# Side-chain swaps in a nanobody against HI_1558

The target is the bacterial UPF0162 protein HI_1558.

Target sequence: MKYYRRALYDKFVHFYLVISDDGSSEAQLRGKMGGLVRKARKKISPDWPKEEQIHQLLQLFYGDWGFHCDPEDYFYARNLYLPYVFEHRQGMPVTLGAMVFYLAEALDLPIYPVNFPTQLILRAEVRDEVAFIDPWDGTYISQEKLQQLYEGAFGFGAKIQPEELDRADLSLLYSRFEQLAKNALIREEHNDMAYHYIKNLMITDAENPYHIRDRGLVLAQMGAYPSALKDLEFFVEHCPKDPTAAFIRTQLLELKGEINKDTFPLH

Starting nanobody, numbered sequentially along the chain: QVQLVESGGGLVRTGGSLRLSCAASGSIRGSSIFKWYRQAPGLQREWIATILSTGKVYYASSVEGRFTGSRENEETVYLYLNNLEPEDTAVYYCEVAITDTGEIYWGQGTQVTVSS

Predicted starting complex, target first:
């Protein structure tokens, strides 16, 4: 499968442009990686073995350029905002992984994203071997560690399927990012940003029950209780066995109580 | 839907040790990252440690070398508190983040009291 280096990065650009409602930064954000590619090409010789080029790229990105995840606060939504990532050299594994993938493809290095069931990782394909890279800090992950992660999530004795370590389907990575971004904005009560982003996602996917659920949660946080009730009822009706359904039913009860309070003071 | 329960706190003398546990109940889909925080009376909450899904642990400088974090599985982590000092007296909280969805959950905390 051939990847385009911009496909994943452009998703983060689009995300930021939608939530900031600021088109003036588009050209700068799309061009930022070009500058980093030029710097990498000055430091990394194409004549070196691929293993050495990969090692030097990871040292450059995570070391010299200082891109990192802050273990205290990497989970905040601002770590998804490309201007913040470039200014502070700080992001989430998903943003840093997309940038490493961009650089690797631009340098013709065989690094690819992997949609591992528990987390995003990268794979390096050098000669007859595959190695896995943690986008958190650019360190290699052993097969034994990957198996431990898998068993931790799916139970002792669970076996990694070969396709779960293959080059990722970009559409699955997009879905993972979109849910992560929605949850971060909702959790931090960035309601205007969250609403705007969800509406944008729904342009091509209007009946997606998870978008409707998340719109309902945002509407509830904004005090639009009748509209929130409608959205959350839709979700529970269409996805009654989803793991979040119990939480959503609790929200429905609270919303019904709020609507009843509003009917008393209508005099 | 994930509930966290911290345990293992208590009263201990200066120089003593405790093991705190944090266990998640309910469904955790995907990998989890746990953090430990503490809050002493009248002070702001202080980050102590982050335990990645890979088992790698990061520590605040105030506790590095004395505290050790570990992970049993995707749902349970520990914090070993060694060489405790009165300044370590606080309520200790755990937080879990589900990396796939970005959901964050907190526990109610467990009290650690270090006497002289």
């Amino acid at each position: 499968m051939k990847y385009y280096r911009r496909a994943l990065y452009d998703k983060f650009v689009h995300f930021y442009l939608v939530i900031s409602d600021d088109g003036s930064s588009e050209a700068q954000l799309r061009g930022k990686m070009g500058g980093l590619v030029r710097k990498a090409r000055k430091k990394i010789s194409p004549d070196w073995p691929k293993e050495e080029q990969i090692h030097q790229l990871l040292q450059l990105f995570y070391g010299d350029w200082g891109f990192h995840c802050d273990p205290e606060d990497y989970f905040y939504a601002r770590n998804l905002y490309l201007p913040y990532v470039f200014e502070h050299r700080q992001g989430m594994p998903v943003t840093l992984g997309a940038m490493v993938f961009y650089l690797a493809e631009a340098l013709d290095l065989p690094i690819y994203p992997v949609n591992f069931p528990t987390q995003l990782i990268l794979r390096a394909e050098v000669r007859d071997e595959v190695a896995f890279i943690d986008p958190w800090d650019g360190t290699y992950i052993s097969q034994e560690k990957l198996q431990q992660l898998y068993e931790g999530a799916f139970g002792f004795g669970a076996k990694i399927q070969p396709e779960e370590l293959d080059r990722a389907d970009l559409s699955l990575l997009y879905s993972r990012f979109e849910q992560l971004a929605k949850n971060a904005l909702i959790r931090e009560e960035h309601n205007d940003m969250a609403y705007h982003y969800i509406k944008n996602l729904m342009i091509t996917d209007a009946e997606n029950p998870y978008h409707i659920r998340d719109r309902g949660l945002v509407l509830a946080q904004m005090g639009a209780y009748p509209s929130a009730l409608k959205d959350l009822e839709f979700f529970v009706e269409h996805c009654p066995k989803d793991p979040t359904a119990a939480f959503i039913r609790t929200q429905l009860l609270e919303l019904k109580g709020e609507i009843n309070k509003d009917t008393f003071p209508l005099h | 839907q994930v509930q966290l329960v911290e345990s293992g706190g208590g009263l201990v003398r200066t120089g003593g040790s405790l093991r705190l546990s944090c266990a998640a109940s309910g469904s955790i889909r995907g990998s989890s990252i746990f953090k430990w925080y503490r809050q002493a009376p009248g002070l702001q909450r202080e980050w102590i440690a982050t335990i990645l899904s890979t088992g790698k642990v990061y520590y605040a400088s105030s506790v590095e070398g004395r505290f050790t974090g570990s992970r049993e599985n995707e749902e349970t982590v520990y914090l070993y508190l060694n060489n405790l000092e009165p300044e370590d007296t606080a309520v200790y909280y755990c937080e879990v983040a589900i990396t796939d969805t970005g959901e964050i959950y907190w526990g109610q905390g467990t009290q650690v009291t270090v006497s002289s």

All structures and binding outcomes described here come from computation, and none has been measured.

## 1. K35→Y

The starting nanobody serves as the first template. Its K35, in CDR1, donates a hydrogen bond to the backbone of E72 in a target loop, and this mutant puts a tyrosine there.

Predicted affinity falls, and the template stays as it is. The mutant has no reliable modelled pose, so its contacts are unknown. A flexible lysine ending in a positive charge is well suited to reaching a backbone carbonyl in an acidic loop, and a rigid, neutral ring probably cannot do the same job.

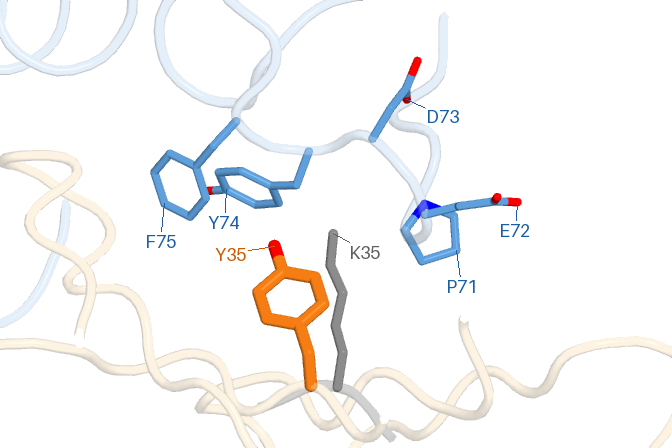
The K35→Y swap beside target residues P71 to F75, with the old side chain in gray, the new one in orange and the target's residues in blue. Dashes in these pictures mark polar contacts in a single prediction; the text follows the consensus of the predictions, so the two can differ.

## 2. S31→G

Also in CDR1, S31 rests against the target's T118 and makes two hydrogen bonds to its backbone, one of them from its own main chain. Glycine removes the side chain altogether.

The predicted effect is positive, and this mutant becomes the template. G31 only grazes T118, and the nanobody's S53 also loses a hydrogen bond to the target's Q119, so the contacts do not explain the gain. Perhaps glycine relieves crowding or allows a backbone shape that suits the loop better.

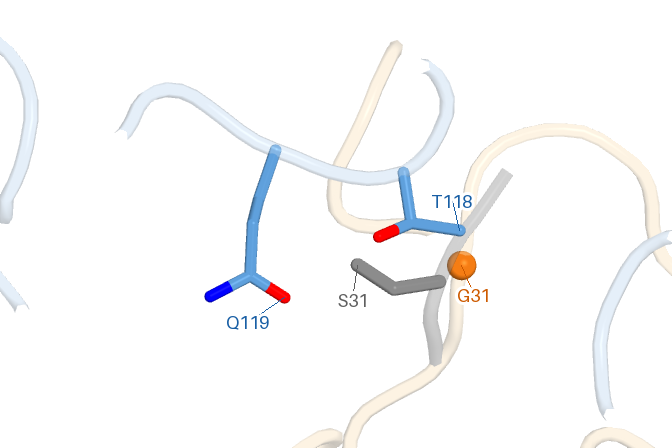
The S31→G swap with target residues T118 and Q119.

## 3. L52→V

In CDR2, L52 lies against the indole ring of the target's W136. Valine is also hydrophobic, but it is one carbon shorter and branches closer to the backbone.

This mutant is predicted to bind more weakly and is set aside. V52 still touches W136, and the nanobody's S53 regains its hydrogen bond to the target's Q119. The shorter side chain probably covers the ring less well, a loss that the recovered bond does not offset.

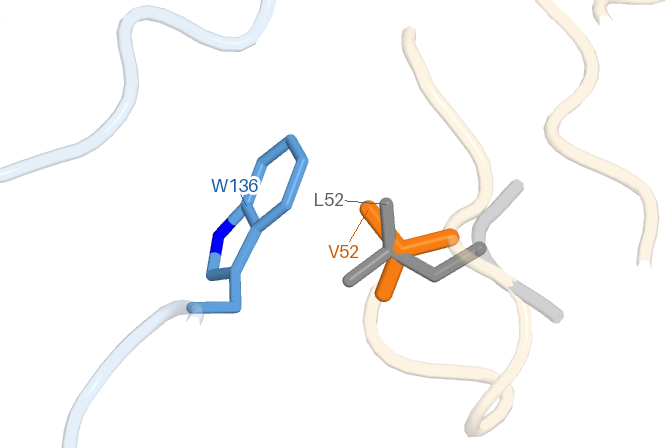
The L52→V swap next to the target's W136.

## 4. G31→I

The template's G31 in CDR1 makes only slight contact with the target's T118. Isoleucine introduces a bulky, branched hydrocarbon side chain.

Predicted affinity falls sharply, so glycine stays. No dependable pose emerges for the mutant. Isoleucine may need more room than this spot offers, and it would also restrict the backbone far more than glycine does.

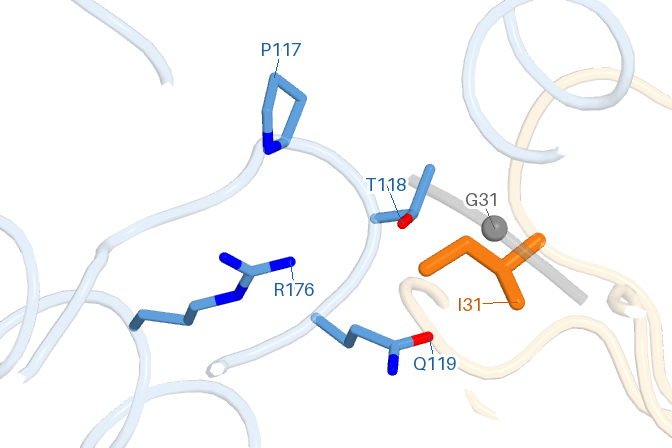
The G31→I swap among target residues P117, T118, Q119 and R176.

## 5. Y58→R

Y58 in CDR2 lies against the target's P71 and W136 and also forms a hydrogen bond with W136. This swap trades its aromatic ring for a long, positively charged arginine.

The mutant is expected to be a much weaker binder and is dropped. R58 keeps the P71 contact and forms a salt bridge with the target's D137, but both interactions with W136 disappear. Elsewhere, the nanobody's G31 and S53 gain hydrogen bonds to the target's T118 and Q119. The likely lesson is that a ring fitted against proline and tryptophan is worth more here than several new polar contacts.

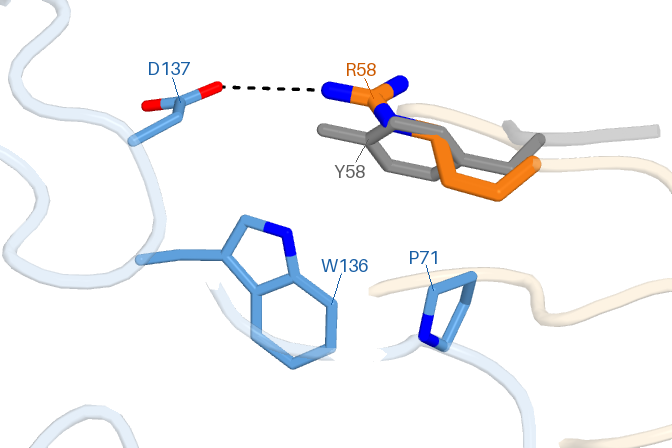
The Y58→R swap with the target's P71, W136 and D137.

## 6. G30→D

G30 in CDR1 just brushes the target's P117 and T118. Aspartate adds a short, negatively charged side chain at this point.

The swap is predicted to be harmful, and the template keeps G30. D30 stays on the fringe of the same two residues, while the neighbouring G31 gains a main-chain hydrogen bond to the target's T118. These contacts offer no clear cause. The carboxylate finds no charged partner, and the loop may miss the flexibility of glycine.

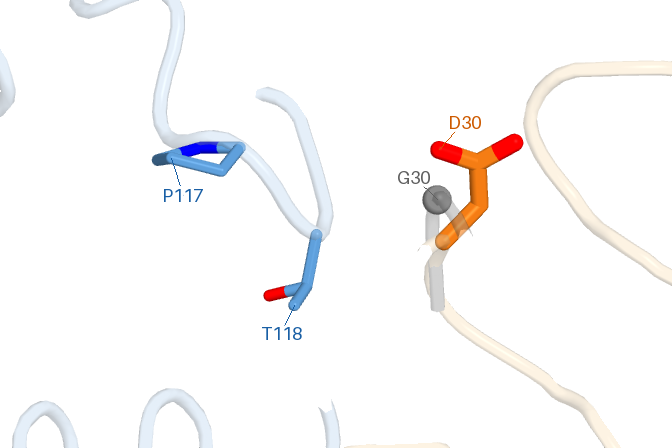
The G30→D swap near target residues P117 and T118.

## 7. I33→K

The nanobody's I33, in CDR1, sits against the aromatic ring of the target's Y74. Lysine replaces it with a longer chain that ends in a positive charge.

The predicted effect is negative, so I33 is retained. K33 touches both Y74 and W136 on the target, and the nanobody's K35 now meets Y74 too. Meanwhile, T99 in CDR3 exchanges its hydrogen bond to the target's T118 backbone for contact with Q119. Placing a charge among aromatic rings without a salt bridge probably costs more than the wider contact returns, and the lost hydrogen bond may add to that cost.

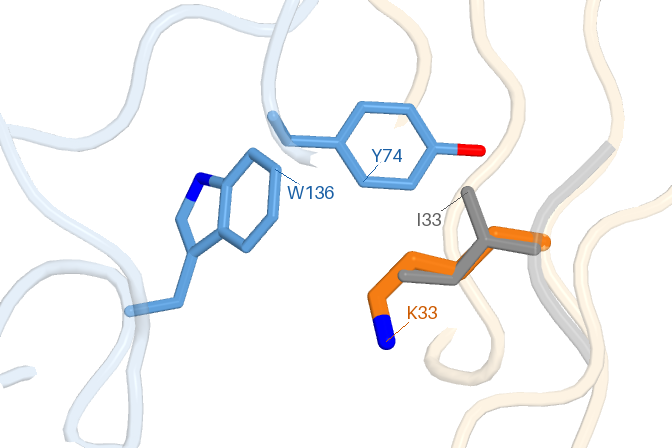
The I33→K swap with the target's Y74 and W136.

## 8. Y58→E

This mutant returns to the CDR2 tyrosine that lies against the target's P71 and W136 and hydrogen bonds to the latter. The replacement is a negatively charged glutamate.

Predicted affinity falls, and the tyrosine stays. E58 preserves the P71 contact and a hydrogen bond to W136, but it no longer packs against the tryptophan. Side chains of either charge have now lost that packing and fared worse, which suggests that the ring itself matters. Keeping the hydrogen bond may be why glutamate does less damage than arginine.

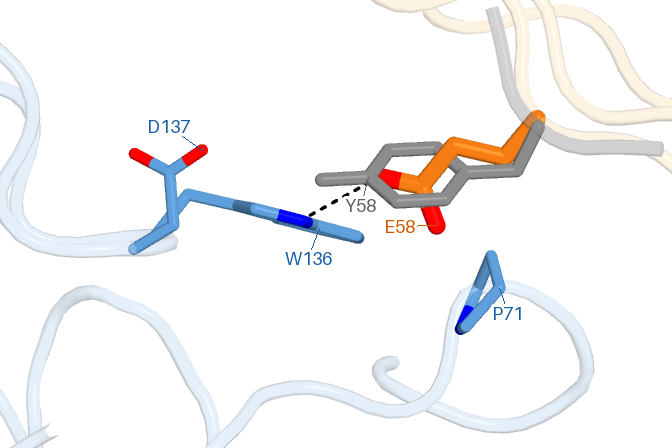
The Y58→E swap with target residues P71, W136 and D137.

## 9. T99→W

In CDR3, T99 makes a hydrogen bond to the backbone of the target's T118. Tryptophan puts a large double ring in place of this small polar side chain.

The result is expected to be a weaker binder, leaving the template unchanged. W99 gives up the hydrogen bond and reaches the target's P93, Q119 and L120, while the nanobody's S53 bonds to Q119 again. Touching more residues does not guarantee a better fit, and the rigid ring may be too bulky or too hydrophobic for this partly polar spot.

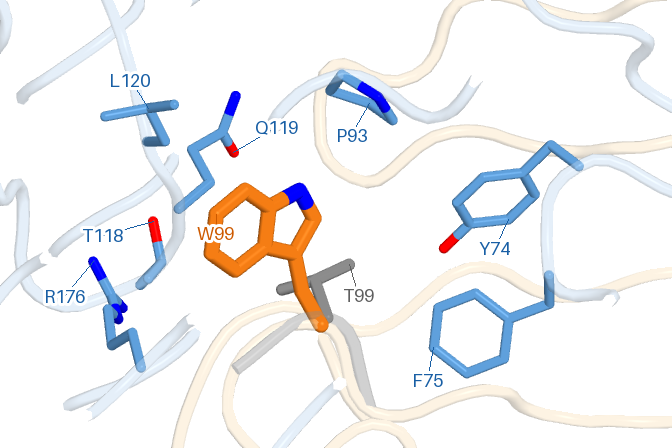
The T99→W swap amid target residues including P93, T118, Q119 and L120.

## 10. L52→M

Here the CDR2 leucine that rests on the target's W136 becomes methionine, an unbranched hydrophobic residue of similar volume.

The swap is predicted to be harmless, but it brings no clear gain and L52 is kept. M52 lies against W136 as leucine does. Taken with the valine mutant, this suggests that the position needs enough hydrophobic reach to cover the ring and tolerates some variation in shape.

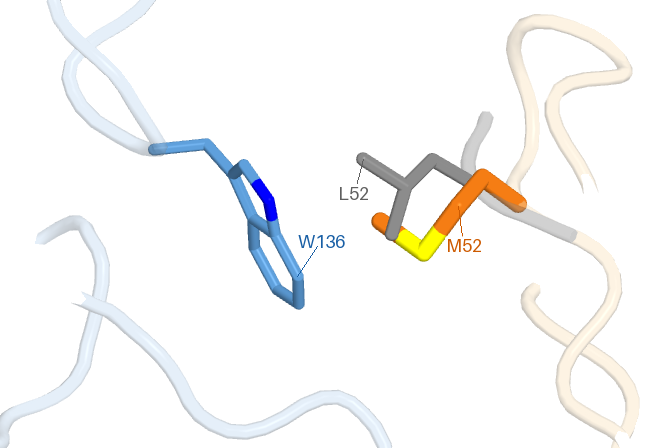
The L52→M swap beside the target's W136.

## 11. G31→L

G31 in CDR1, in light contact with the target's T118, is now changed to leucine. This side chain is as large as isoleucine but branches one carbon farther from the backbone.

The mutant is predicted to bind far more weakly and is not carried forward. Despite its size, L31 hardly meets T118, and the only added contact is between the nanobody's K35 and the target's Y74. Since both bulky residues do badly and glycine outperforms serine, the position seems to favor minimal size or a freer backbone.

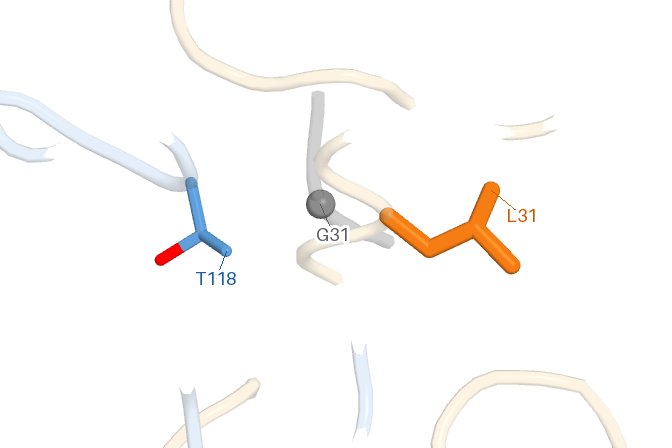
The G31→L swap next to the target's T118.

## 12. T99→E

The CDR3 threonine that hydrogen bonds to the target's T118 backbone is exchanged for glutamate, which is longer, flexible and negatively charged.

Predicted affinity rises, making this mutant the new template. E99 loses the bond to T118 and settles against the target's Q119, and the nanobody's S53 recovers its hydrogen bond to that glutamine. The tryptophan mutant shares all of these changes, so they cannot explain the gain by themselves. A slender polar side chain may simply fit beside Q119 better than a large ring does. No salt bridge appears for E99, so the role of its charge is uncertain.

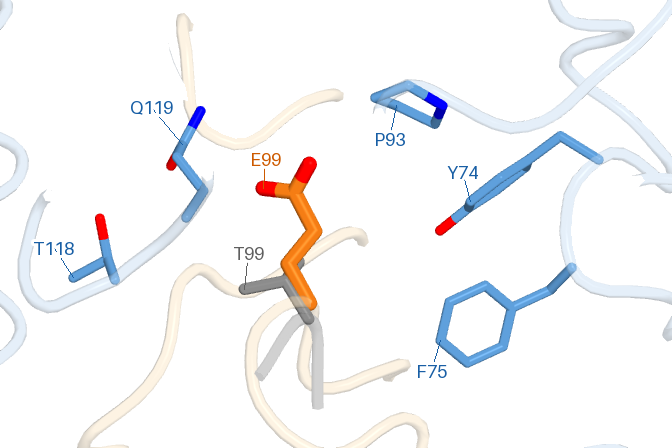
The T99→E swap with target residues including T118 and Q119.

## 13. L52→F

This swap changes L52 in CDR2 to phenylalanine, offering an aromatic ring to the target's W136 in place of the leucine contact.

The predicted effect is strongly negative, and leucine remains. The mutant cannot be placed on the target with confidence. Aromatic rings often pair well, but this space probably cannot accommodate a wide, rigid one. With valine apparently too short and methionine tolerated, the preferred size seems to be close to that of leucine.

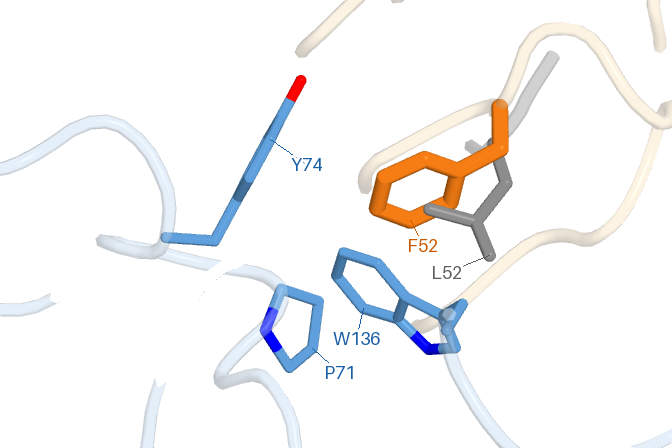
The L52→F swap among the target's P71, Y74 and W136.

## 14. A97→G

The methyl group of A97 in CDR3 sits against the target's F75. Glycine takes that methyl away.

This mutant is predicted to bind more tightly and takes over as the template. G97 has only marginal contact with F75, and no new interaction accounts for the improvement. Even a methyl may crowd the ring here, or the extra backbone freedom may help CDR3 settle onto the target.

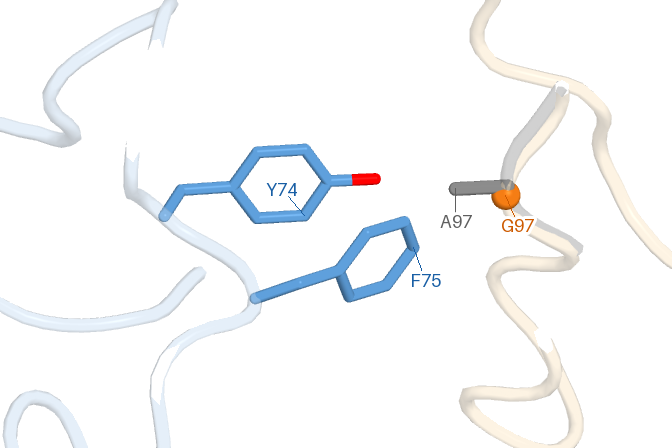
The A97→G swap beside target residues Y74 and F75.

## 15. G97→E

The newly introduced G97 in CDR3 lies at the edge of contact with the target's F75. Glutamate adds both length and a negative charge.

The swap is predicted to be very harmful, so G97 stays. The mutant yields no trustworthy pose from which to read contacts. If space is already tight for alanine, a glutamate would be harder still to fit, and its charge would be poorly accommodated against a hydrophobic ring.

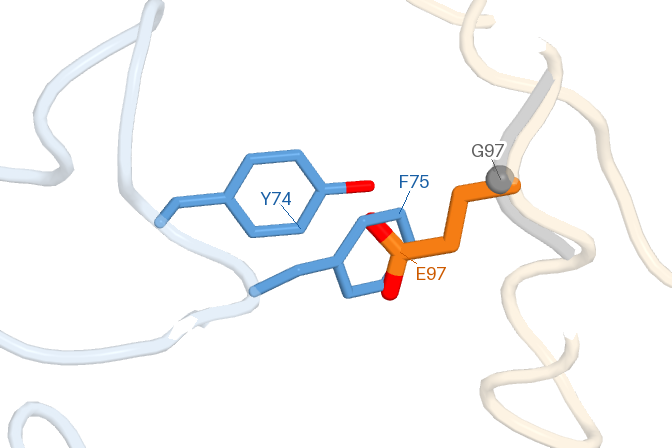
The G97→E swap near the target's Y74 and F75, with the mutant laid onto the template's pose.

## The resulting design

The best design carries S31→G, A97→G and T99→E. It is expected to be a much stronger binder than the starting nanobody, and its interface is modelled with moderate confidence.

Its sequence: QVQLVESGGGLVRTGGSLRLSCAASGSIRGGSIFKWYRQAPGLQREWIATILSTGKVYYASSVEGRFTGSRENEETVYLYLNNLEPEDTAVYYCEVGIEDTGEIYWGQGTQVTVSS

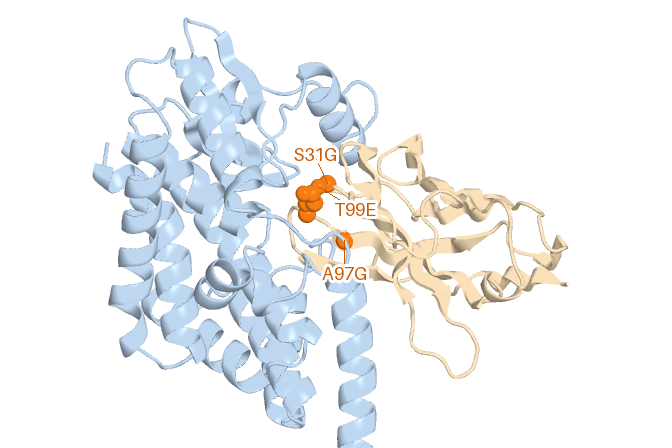
The whole final complex, with the target in pale blue, the nanobody in pale orange and the side chains that differ from the start as orange spheres.

## What the predictions favor for this target

The predictions favor close hydrophobic packing on the target's P71, Y74 and W136. The nanobody supplies it with isoleucine at 33, leucine or methionine at 52, and tyrosine at 58, whose ring also carries a hydrogen-bonding group. Lysine at 35 suits the backbone of the target's E72. Near the target's T118 and F75, small is preferred, with glycine at nanobody positions 30, 31 and 97. At 99, glutamate against the target's Q119 is the best of the residues tried.

Other modelled contacts persist but are untested by swaps. The nanobody's W47 and T50 meet the target's P71, and its I104 rests on F75 and R187. Its K56 and D100 form salt bridges with the target's D137 and R176, while the backbones of its T54, T101 and G102 hydrogen bond to K145, N183 and R187 in the target's helices.

On the nanobody, the predictions argue against bulky side chains at 31, aromatic rings at 35, 52 and 99, a shorter side chain at 52, and charged replacements at 30, 33, 58 and 97. Extra contacts alone are a poor guide, since several mutants gain them while predicted affinity falls, and two of the three retained swaps remove a side chain.